Client: The target is a MerR family transcriptional regulator from Nocardia, possibly just one domain: MDDDMLFTIGALAERTGLTVKTIRFYSDKGIVPPTAHSPTGYRLYDADAAARLELVRTLRELGIGLSTVARCWRTRPL

My starting nanobody is: QVQLQESGGGLVQAGGSLRLSCAASGNIFSNHEAGWYRQAPGKERELVAGITSNGSTNYADSVKGRFTISRDNAKNTVYLQMNSLKPEDTAVYYCAVMRPLDGTPLLYYAYWGQGTQVTVSS

Structure prediction before any mutation:
Amino acid sequence: MDDDMLFTIGALAERTGLTVKTIRFYSDKGIVPPTAHSPTGYRLYDADAAARLELVRTLRELGIGLSTVARCWRTRPL
Amino acid sequence: QVQLQESGGGLVQAGGSLRLSCAASGNIFSNHEAGWYRQAPGKERELVAGITSNGSTNYADSVKGRFTISRDNAKNTVYLQMNSLKPEDTAVYYCAVMRPLDGTPLLYYAYWGQGTQVTVSS
């Protein structure tokens, strides 16, 4: 059964400890784009996107720059 | 458990009109949001139009004034009237129905249709 559960930015903020503002920034930069928007326009993220966000958080805590993090997706999908 | 079936796609000349229908199994409109999305080759799926359970609507800027979303609760059907079509509207159009889980706005559950092709020729 395909799991069509989607996380809001609020759910991701609770899960990661990142602020809503930071998560929105990563989405706007294409680092962790939303999976879809709700019919009212809210950003929604599937489990793969949530996992990518957690990885981005971890890499940033280790001091890895955003351009380097973005390159992690282009040649090696998670 | 909701199943969605889109219909009404096809080939149309620029400036023309199409009406898409999305028929749902079961009563979905009392507590669900519905939307039409589209995906062109090589692009991400984008929200085109949405409608809430109480009838409020939302549109992408690129389609405002040309597209109209509506719903018929008695038929469990959502419609997208597409007027003044442009080649840039060419895409597979998907119907989706979504609801927040457990009354908090943290998680959504979504059902997607299989999609219907809309091709607008110049």
């Amino acid at each position: 059964m395909d799991d069509d559960m989607l996380f809001t930015i609020g759910a991701l903020a609770e899960r990661t400890g990142l602020t809503v503002k930071t998560i929105r920034f990563y989405s706007d930069k294409g680092i962790v784009p939303p999976t879809a928007h709700s019919p009212t326009g809210y950003r929604l993220y599937d489990a793969d996107a949530a996992a990518r966000l957690e990885l981005v958080r971890t890499l940033r805590e280790l001091g890895i720059g955003l351009s380097t993090v973005a390159r992690c997706w282009r040649t090696r999908p998670l | 458990q909701v199943q969605l079936q889109e219909s009404g796609g096809g080939l149309v000349q620029a400036g023309g009109s199409l009406r898409l229908s999305c028929a749902a199994s079961g009563n979905i409109f009392s507590n669900h949001e519905a939307g039409w999305y589209r995906q062109a080759p090589g692009k991400e799926r984008e929200l085109v139009a949405g409608i809430t359970s109480n009838g409020s609507t939302n549109y992408a800027d690129s389609v405002k004034g040309r597209f109209t979303i509506s719903r018929d609760n008695a038929k469990n059907t959502v419609y997208l009237q597409m007027n003044s079509l442009k080649p840039e509207d060419t895409a597979v159009y998907y119907c989706a129905v979504m609801r927040p889980l457990d009354g908090t706005p943290l998680l959504y559950y979504a059902y997607w249709g299989q999609g219907t092709q809309v091709t607008v020729s110049s």

Where is the site?

Consultant: Mainly on two stretches of the target. The binder's CDR3 runs along Asp4 to Thr8, while residues from its CDRs and framework surround the target's Pro39 loop. Numbering is sequential along each chain, not an antibody scheme. All structures and binding effects here are computed, not measured.

Client: Leu106Gly with Leu107Val: good idea or bad idea for binding?

Consultant: Good idea; predicted affinity rises. In CDR3, Gly106 gives up leucine's packing on target Gly10, Ala11 and Glu14 but keeps the backbone hydrogen bonds to Thr8. Val107 still touches target Phe7 and adds Met5. The backbone may matter more than the side chain at 106. This becomes the best design so far.

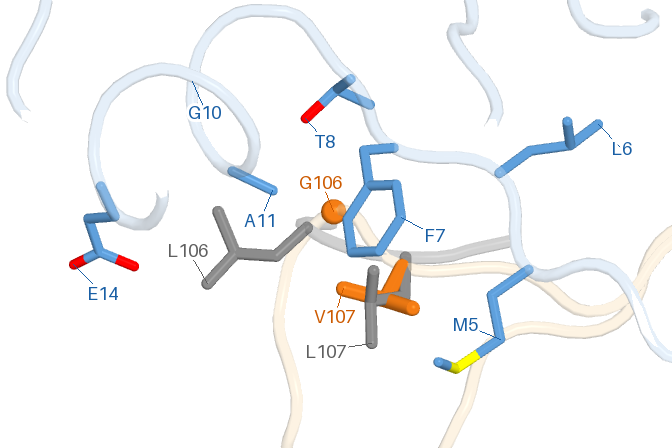
Leu106Gly and Leu107Val near target Met5, Phe7 and Thr8, with old side chains gray, new ones orange and target residues blue. Each close-up shows one of several predicted models, with close polar atoms joined by dashes; the description keeps to bonds found in a majority of the models.

Client: What is the expected affinity change for Thr52Ser, Met98Leu and Ala110Met?

Consultant: An increase. Leu98 in CDR3 keeps target Pro39 and Leu44 and trades Leu6 for Tyr42, a hydrophobic patch that plausibly suits leucine. Met110 still contacts target Leu6, and Ser52 in CDR2 only grazes Thr40. The binder's Glu33, in CDR1, gains hydrogen bonds to target Thr40. No substitution can be credited alone, and all three carry forward.

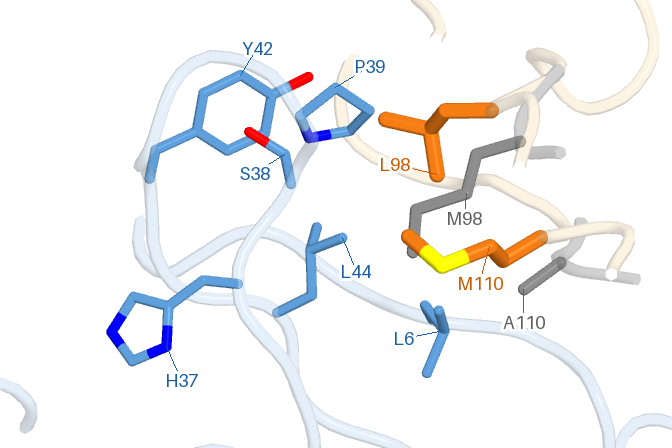
Met98Leu and Ala110Met near target Leu6, Pro39, Tyr42 and Leu44.

Client: Are Val107Glu and Tyr109Arg expected to increase affinity?

Consultant: No; no change is expected. Glu107 forms a salt bridge with target Arg15, and Arg109 with Asp2 and Asp4, but both lose target Met5. The charge pairs may only offset the lost packing. Neither is kept.

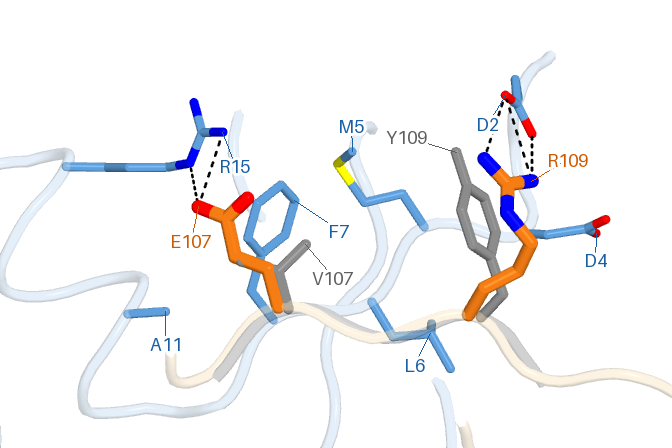
Val107Glu and Tyr109Arg near target Asp2, Asp4, Met5 and Arg15.

Client: Ala34Lys, Gly106Trp and Tyr108Phe: good idea or bad?

Consultant: Bad idea; modelled binding drops. Lys34 in CDR1 only brushes target Pro39, as alanine does. Trp106 adds packing on target Ala11, and Phe108 preserves tyrosine's backbone bond to Leu6 and contact with Thr8. These contacts don't explain the loss.

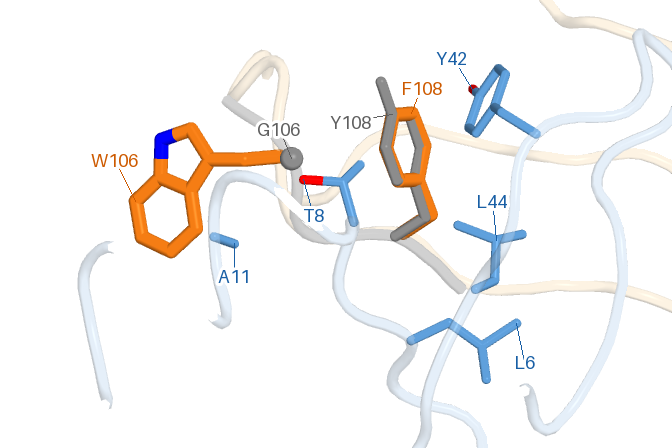
Tyr108Phe and Gly106Trp near target Leu6, Thr8 and Ala11.

Client: What change is expected from Ala34Trp, Pro105Ala, Gly106Ile and Tyr108Phe?

Consultant: A large decrease. Ile106 touches target Ala11 but loses the backbone bond to Thr8, and binder Glu33 loses its bond to the backbone of target Thr40. Trp34 and Ala105 hardly touch the target, and Phe108 keeps tyrosine's contacts. The missing hydrogen bonds may be the cost.

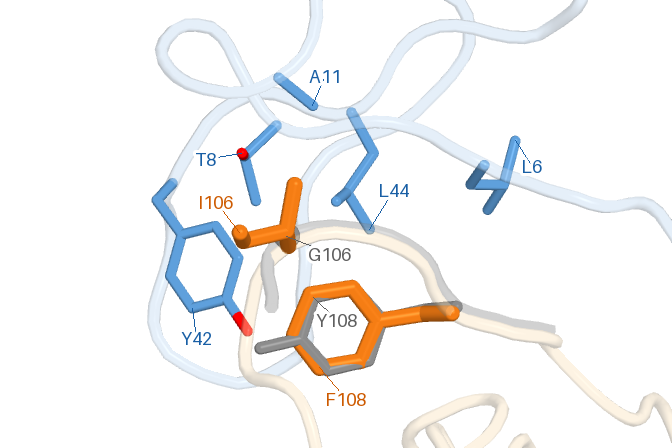
Tyr108Phe and Gly106Ile near target Leu6, Thr8 and Ala11.

Client: Should Ser52Thr, Leu98Gly, Gly106Asp and Tyr109Trp increase affinity?

Consultant: No; a large decrease is expected. Gly98 abandons target Pro39, Tyr42 and Leu44, while Asp106 puts a negative charge beside target Glu14. Trp109 loses target Asp4, and binder Glu33 loses bonds to Thr40 and Tyr42. Lost packing and repulsion probably both contribute.

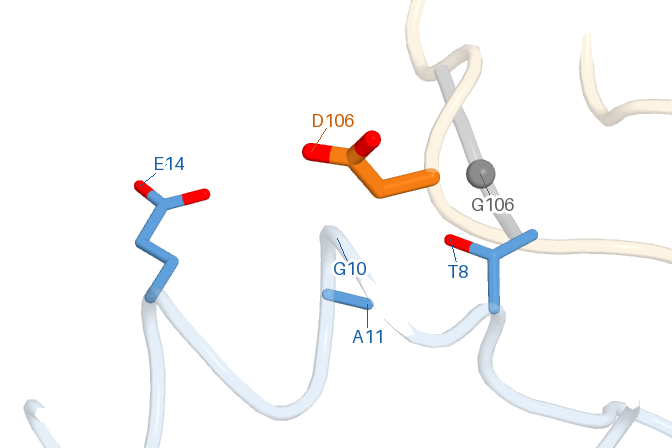
Gly106Asp near target Thr8, Ala11 and Glu14.

Client: Is Ala34Ser with Leu101Ile, Thr104Leu and Tyr109Lys a good idea?

Consultant: Yes, predicted affinity rises. In CDR3, Leu104 reaches target Met5, where threonine makes no steady contact, and Ile101 stays against it. Lys109 gives up Met5 but forms a salt bridge with target Asp4. Ser34 remains peripheral. Gaining a charge pair while keeping Met5 covered may be the advantage. This is now the best design so far.

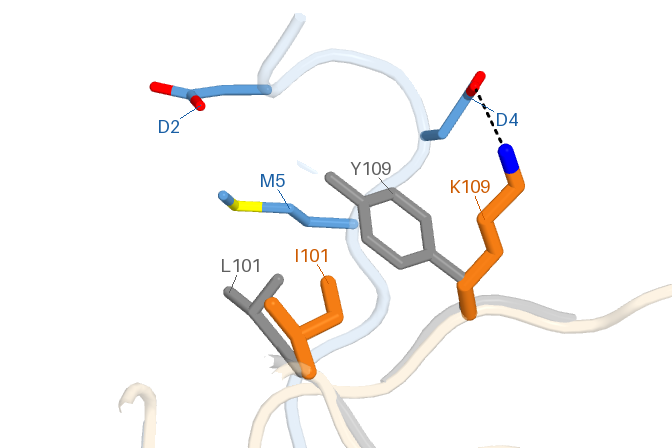
Tyr109Lys and Leu101Ile near target Asp2, Asp4 and Met5.

Client: What is the expected change for Gly50His and Leu104Ile?

Consultant: A large decrease, with no reliable bound arrangement to inspect. Gly50 in CDR2 lies just beside target Pro39, so histidine may crowd that loop, though replacing Leu104 on target Met5 could also matter.

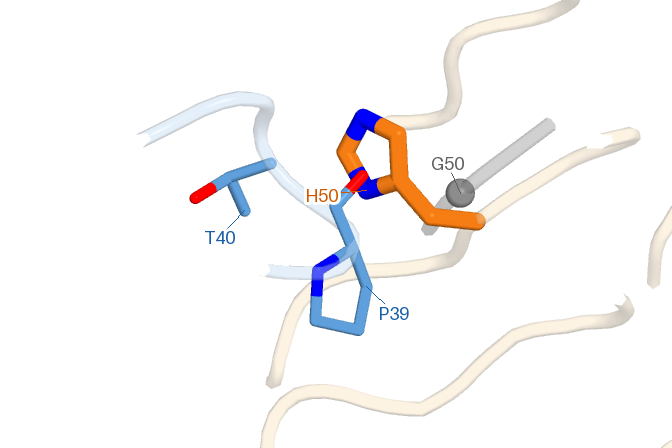
Gly50His near target Pro39 and Thr40.

Client: Are Ile51Pro, Ser52Arg, Pro105Leu and Tyr108Trp expected to raise affinity?

Consultant: No; a steep fall is expected. Pro51 settles against target Pro39, but Arg52 has no steady partner, and binder Asn58 loses its hydrogen bond to Pro39's backbone. Trp108 loses packing on target Thr8, while Leu105 only skims Ala11. Proline may distort CDR2.

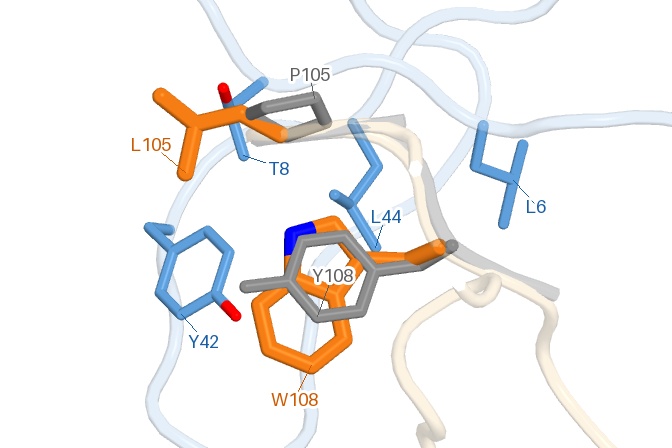
Tyr108Trp and Pro105Leu near target Leu6 and Thr8.

Client: Asn31Asp with Arg99Glu: good or bad for binding?

Consultant: Neither, really. Predicted binding holds steady. Neither position contacts the target steadily before or after, which probably explains why even a charge reversal is tolerated. They are not kept.

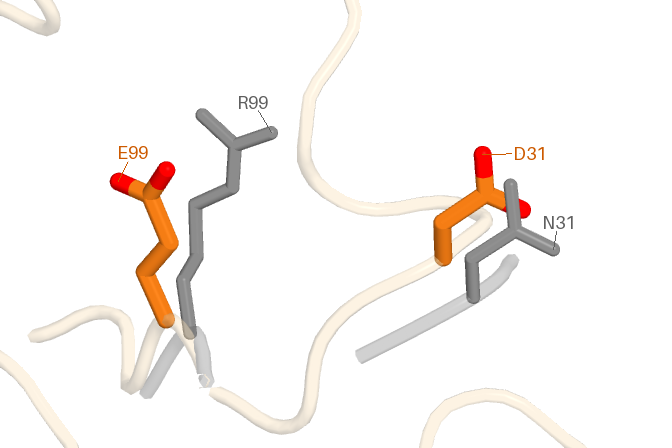
Asn31Asp and Arg99Glu, with no target residue close enough to draw.

Client: What should I expect from Leu98Trp, Gly106Pro and Tyr108Trp?

Consultant: A large predicted decrease, and the complex is too uncertain to read contacts from. Proline lacks the backbone NH that glycine can offer target Thr8, and the tryptophans may be too bulky for the places Leu98 and Tyr108 fill.

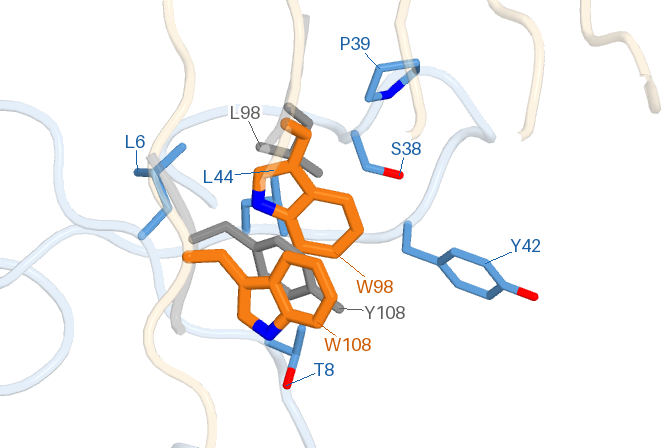
Leu98Trp and Tyr108Trp near target Leu6, Pro39, Tyr42 and Leu44.

Client: Are Asn54Gly and Ile101Val expected to increase affinity?

Consultant: No; no change is expected. Position 54 stays off the interface, and the shorter Val101 only grazes target Met5, suggesting that isoleucine's fuller contact is dispensable. The best design so far stays as it is.

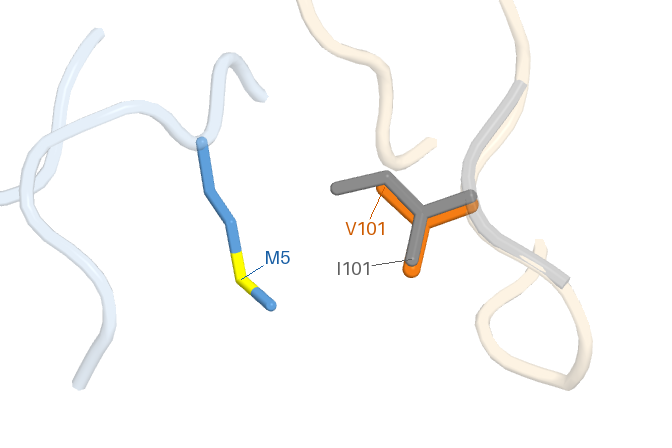
Ile101Val near target Met5.

Client: Gly50Val, Val107Ile and Lys109Tyr: good idea or bad?

Consultant: Bad idea; predicted binding drops sharply. Val50 presses on target Pro39 and Thr40, and binder Asn58 loses its hold on both, perhaps because the loop is displaced. Tyr109 exchanges the salt bridge with target Asp4 for contact with Met5. Ile107 keeps valine's contacts.

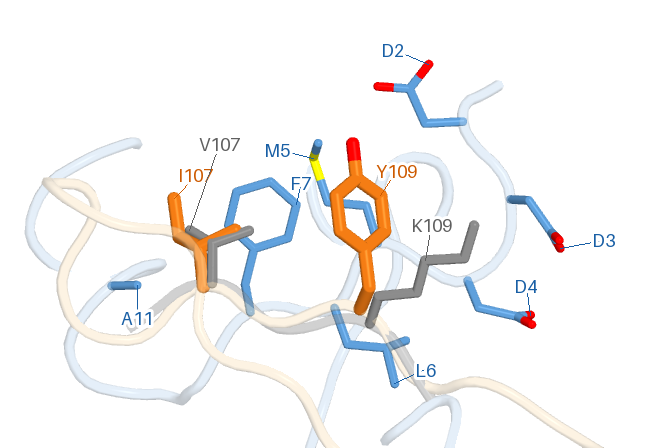
Val107Ile and Lys109Tyr near target Asp4, Met5 and Phe7.

Client: What is the expected change for Ser52Asn, Gly106Asn and Tyr108Asp?

Consultant: A decrease. Asn52 gains contact with target Thr40 and Asn106 bonds to Glu14, but the hydrogen bonds to target Thr8 vanish. Asp108 loses its packing there too, and binder Leu98 leaves target Tyr42. The new contacts seem a poor exchange.

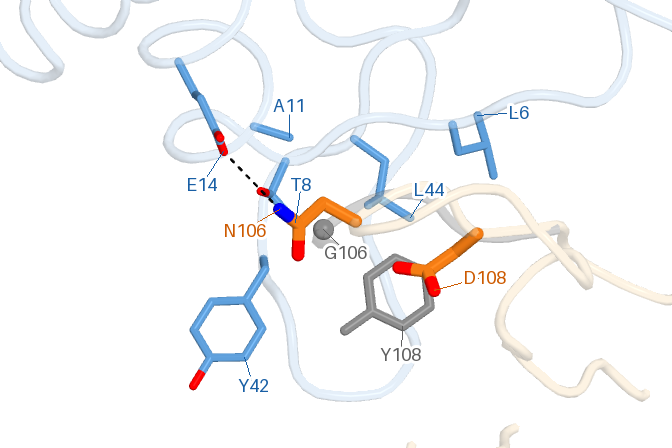
Tyr108Asp and Gly106Asn near target Leu6, Thr8 and Glu14.

Client: Should Ser52Thr, Gly106Ser and Tyr108Ile increase affinity?

Consultant: No; a large decrease is expected. Ser106 loses the hydrogen bonds to target Thr8, Ile108 keeps only its backbone bond to Leu6, and binder Leu98 loses target Leu44. Thr52 changes no contact. Releasing Thr8 again looks costly.

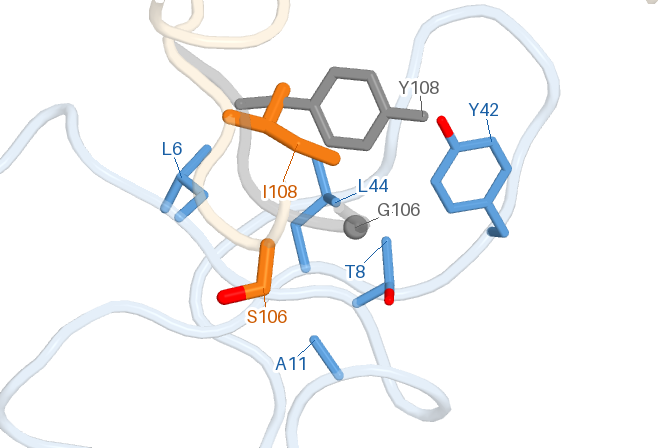
Tyr108Ile and Gly106Ser near target Leu6, Thr8 and Leu44.

Client: Is Glu33Asp with Ser34Thr, Asn58Gly and Gly106Leu a good idea?

Consultant: No, modelled binding drops. Asp33 loses glutamate's hydrogen bonds to target Ser38, Thr40 and Tyr42, presumably for lack of reach, and Gly58 loses the bond to Pro39. Thr34 stays peripheral, and Leu106 retains the bonds to target Thr8, so the loop's lost polar contacts are the likelier cause.

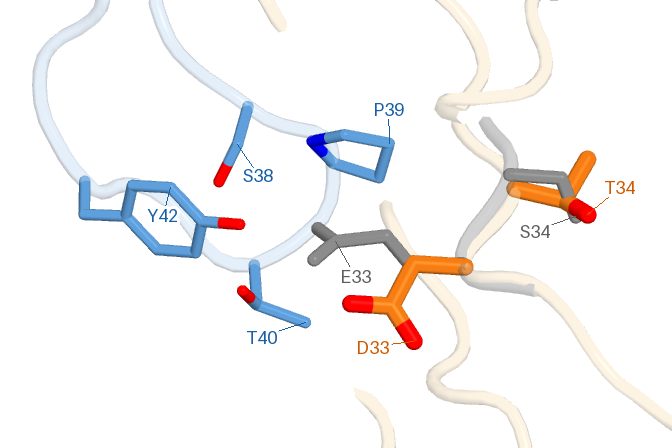
Glu33Asp and Ser34Thr near target Ser38, Pro39, Thr40 and Tyr42.

Client: What change is expected from Glu33Gln, Leu98Tyr and Tyr108Arg?

Consultant: A large decrease. Gln33 has glutamate's length yet makes none of its hydrogen bonds, suggesting that the carboxylate matters. Tyr98 trades target Tyr42 for Ser38. Arg108 keeps tyrosine's contacts, but binder Lys109 loses its salt bridge to target Asp4.

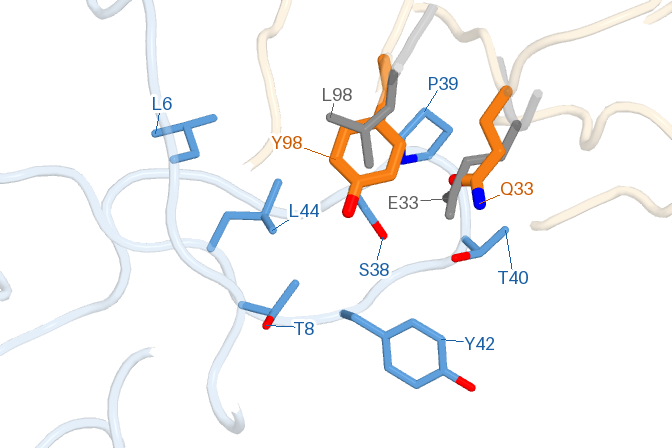
Glu33Gln and Leu98Tyr near target Ser38, Thr40, Tyr42 and Leu44.

Client: Are Gly50Trp, Ser52Thr, Leu98Met and Tyr108Leu expected to raise affinity?

Consultant: No; a steep fall is expected. Trp50 rests on target Pro39, while Met98 only skims leucine's patch and Leu108 shifts from target Thr8 to Tyr42. Binder Glu33 loses bonds to target Ser38 and the Thr40 backbone. Bulk at 50 may again disturb the loop's seating.

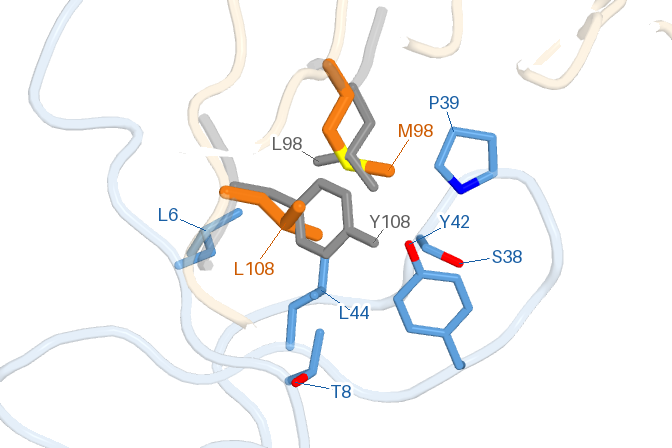
Tyr108Leu and Leu98Met near target Thr8, Pro39, Tyr42 and Leu44.

Client: Gly35Trp, Ile51Met and Lys109Asn: good idea or bad?

Consultant: Bad idea; predicted binding drops sharply. Trp35 in CDR1 adds packing on target His37, Ser38, Pro39 and Leu44, but binder Glu33 loses its bonds to Ser38 and Thr40, possibly crowded out. Met51 stays marginal, and Asn109 cannot form the salt bridge with target Asp4.

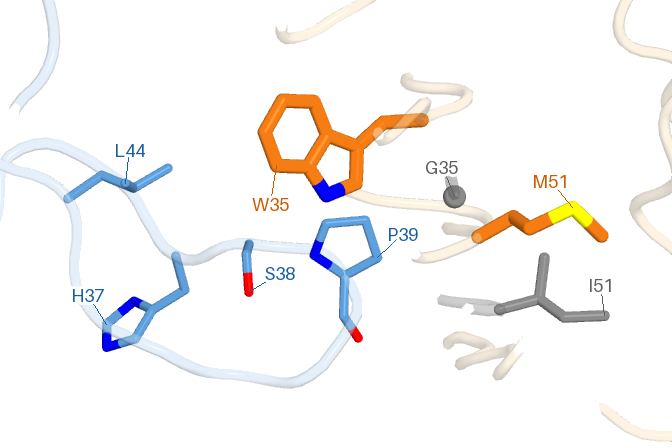
Gly35Trp and Ile51Met near target His37, Ser38, Pro39 and Leu44.

Client: Which design is best overall?

Consultant: The variant combining Ala34Ser, Thr52Ser, Met98Leu, Leu101Ile, Thr104Leu, Leu106Gly, Leu107Val, Tyr109Lys and Ala110Met. It is predicted to bind far better than the start, with a confidently modelled interface: QVQLQESGGGLVQAGGSLRLSCAASGNIFSNHESGWYRQAPGKERELVAGISSNGSTNYADSVKGRFTISRDNAKNTVYLQMNSLKPEDTAVYYCAVLRPIDGLPGVYKMYWGQGTQVTVSS

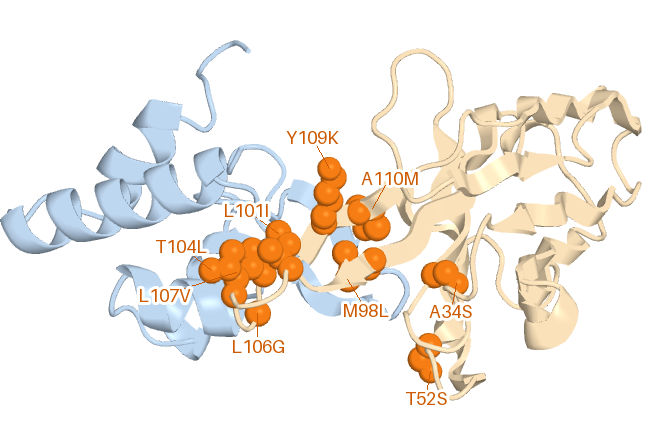
The final complex, target pale blue and binder pale orange, with side chains that differ from the start as orange spheres.

Client: So what does this target want from a binder?

Consultant: Substitutions came in groups, so individual preferences are inferences. Around the target's Pro39 loop, the predictions favor binder Glu33 bonding to Ser38, Thr40 and Tyr42, and a medium hydrophobic residue, Leu98, against Pro39, Tyr42 and Leu44. Binder Asn58 and the framework's Tyr37 bond to the backbones of target Pro39 and His37, while binder Leu47 supports Pro39.

Along the target's N-terminal stretch, they favor backbone pairing from binder Gly106 to Thr8 and from Tyr108 to Leu6. Aliphatic side chains at 101, 104 and 107 cover target Met5, with Val107 also on Phe7, and a positive residue, Lys109, meets target Asp4.

They disfavor side chains at the binder's glycines 35 and 50, replacing Glu33 or Tyr108, glycine or aromatics at 98, and proline or negative charge at 106. Extra packing tends not to pay when it costs those hydrogen bonds.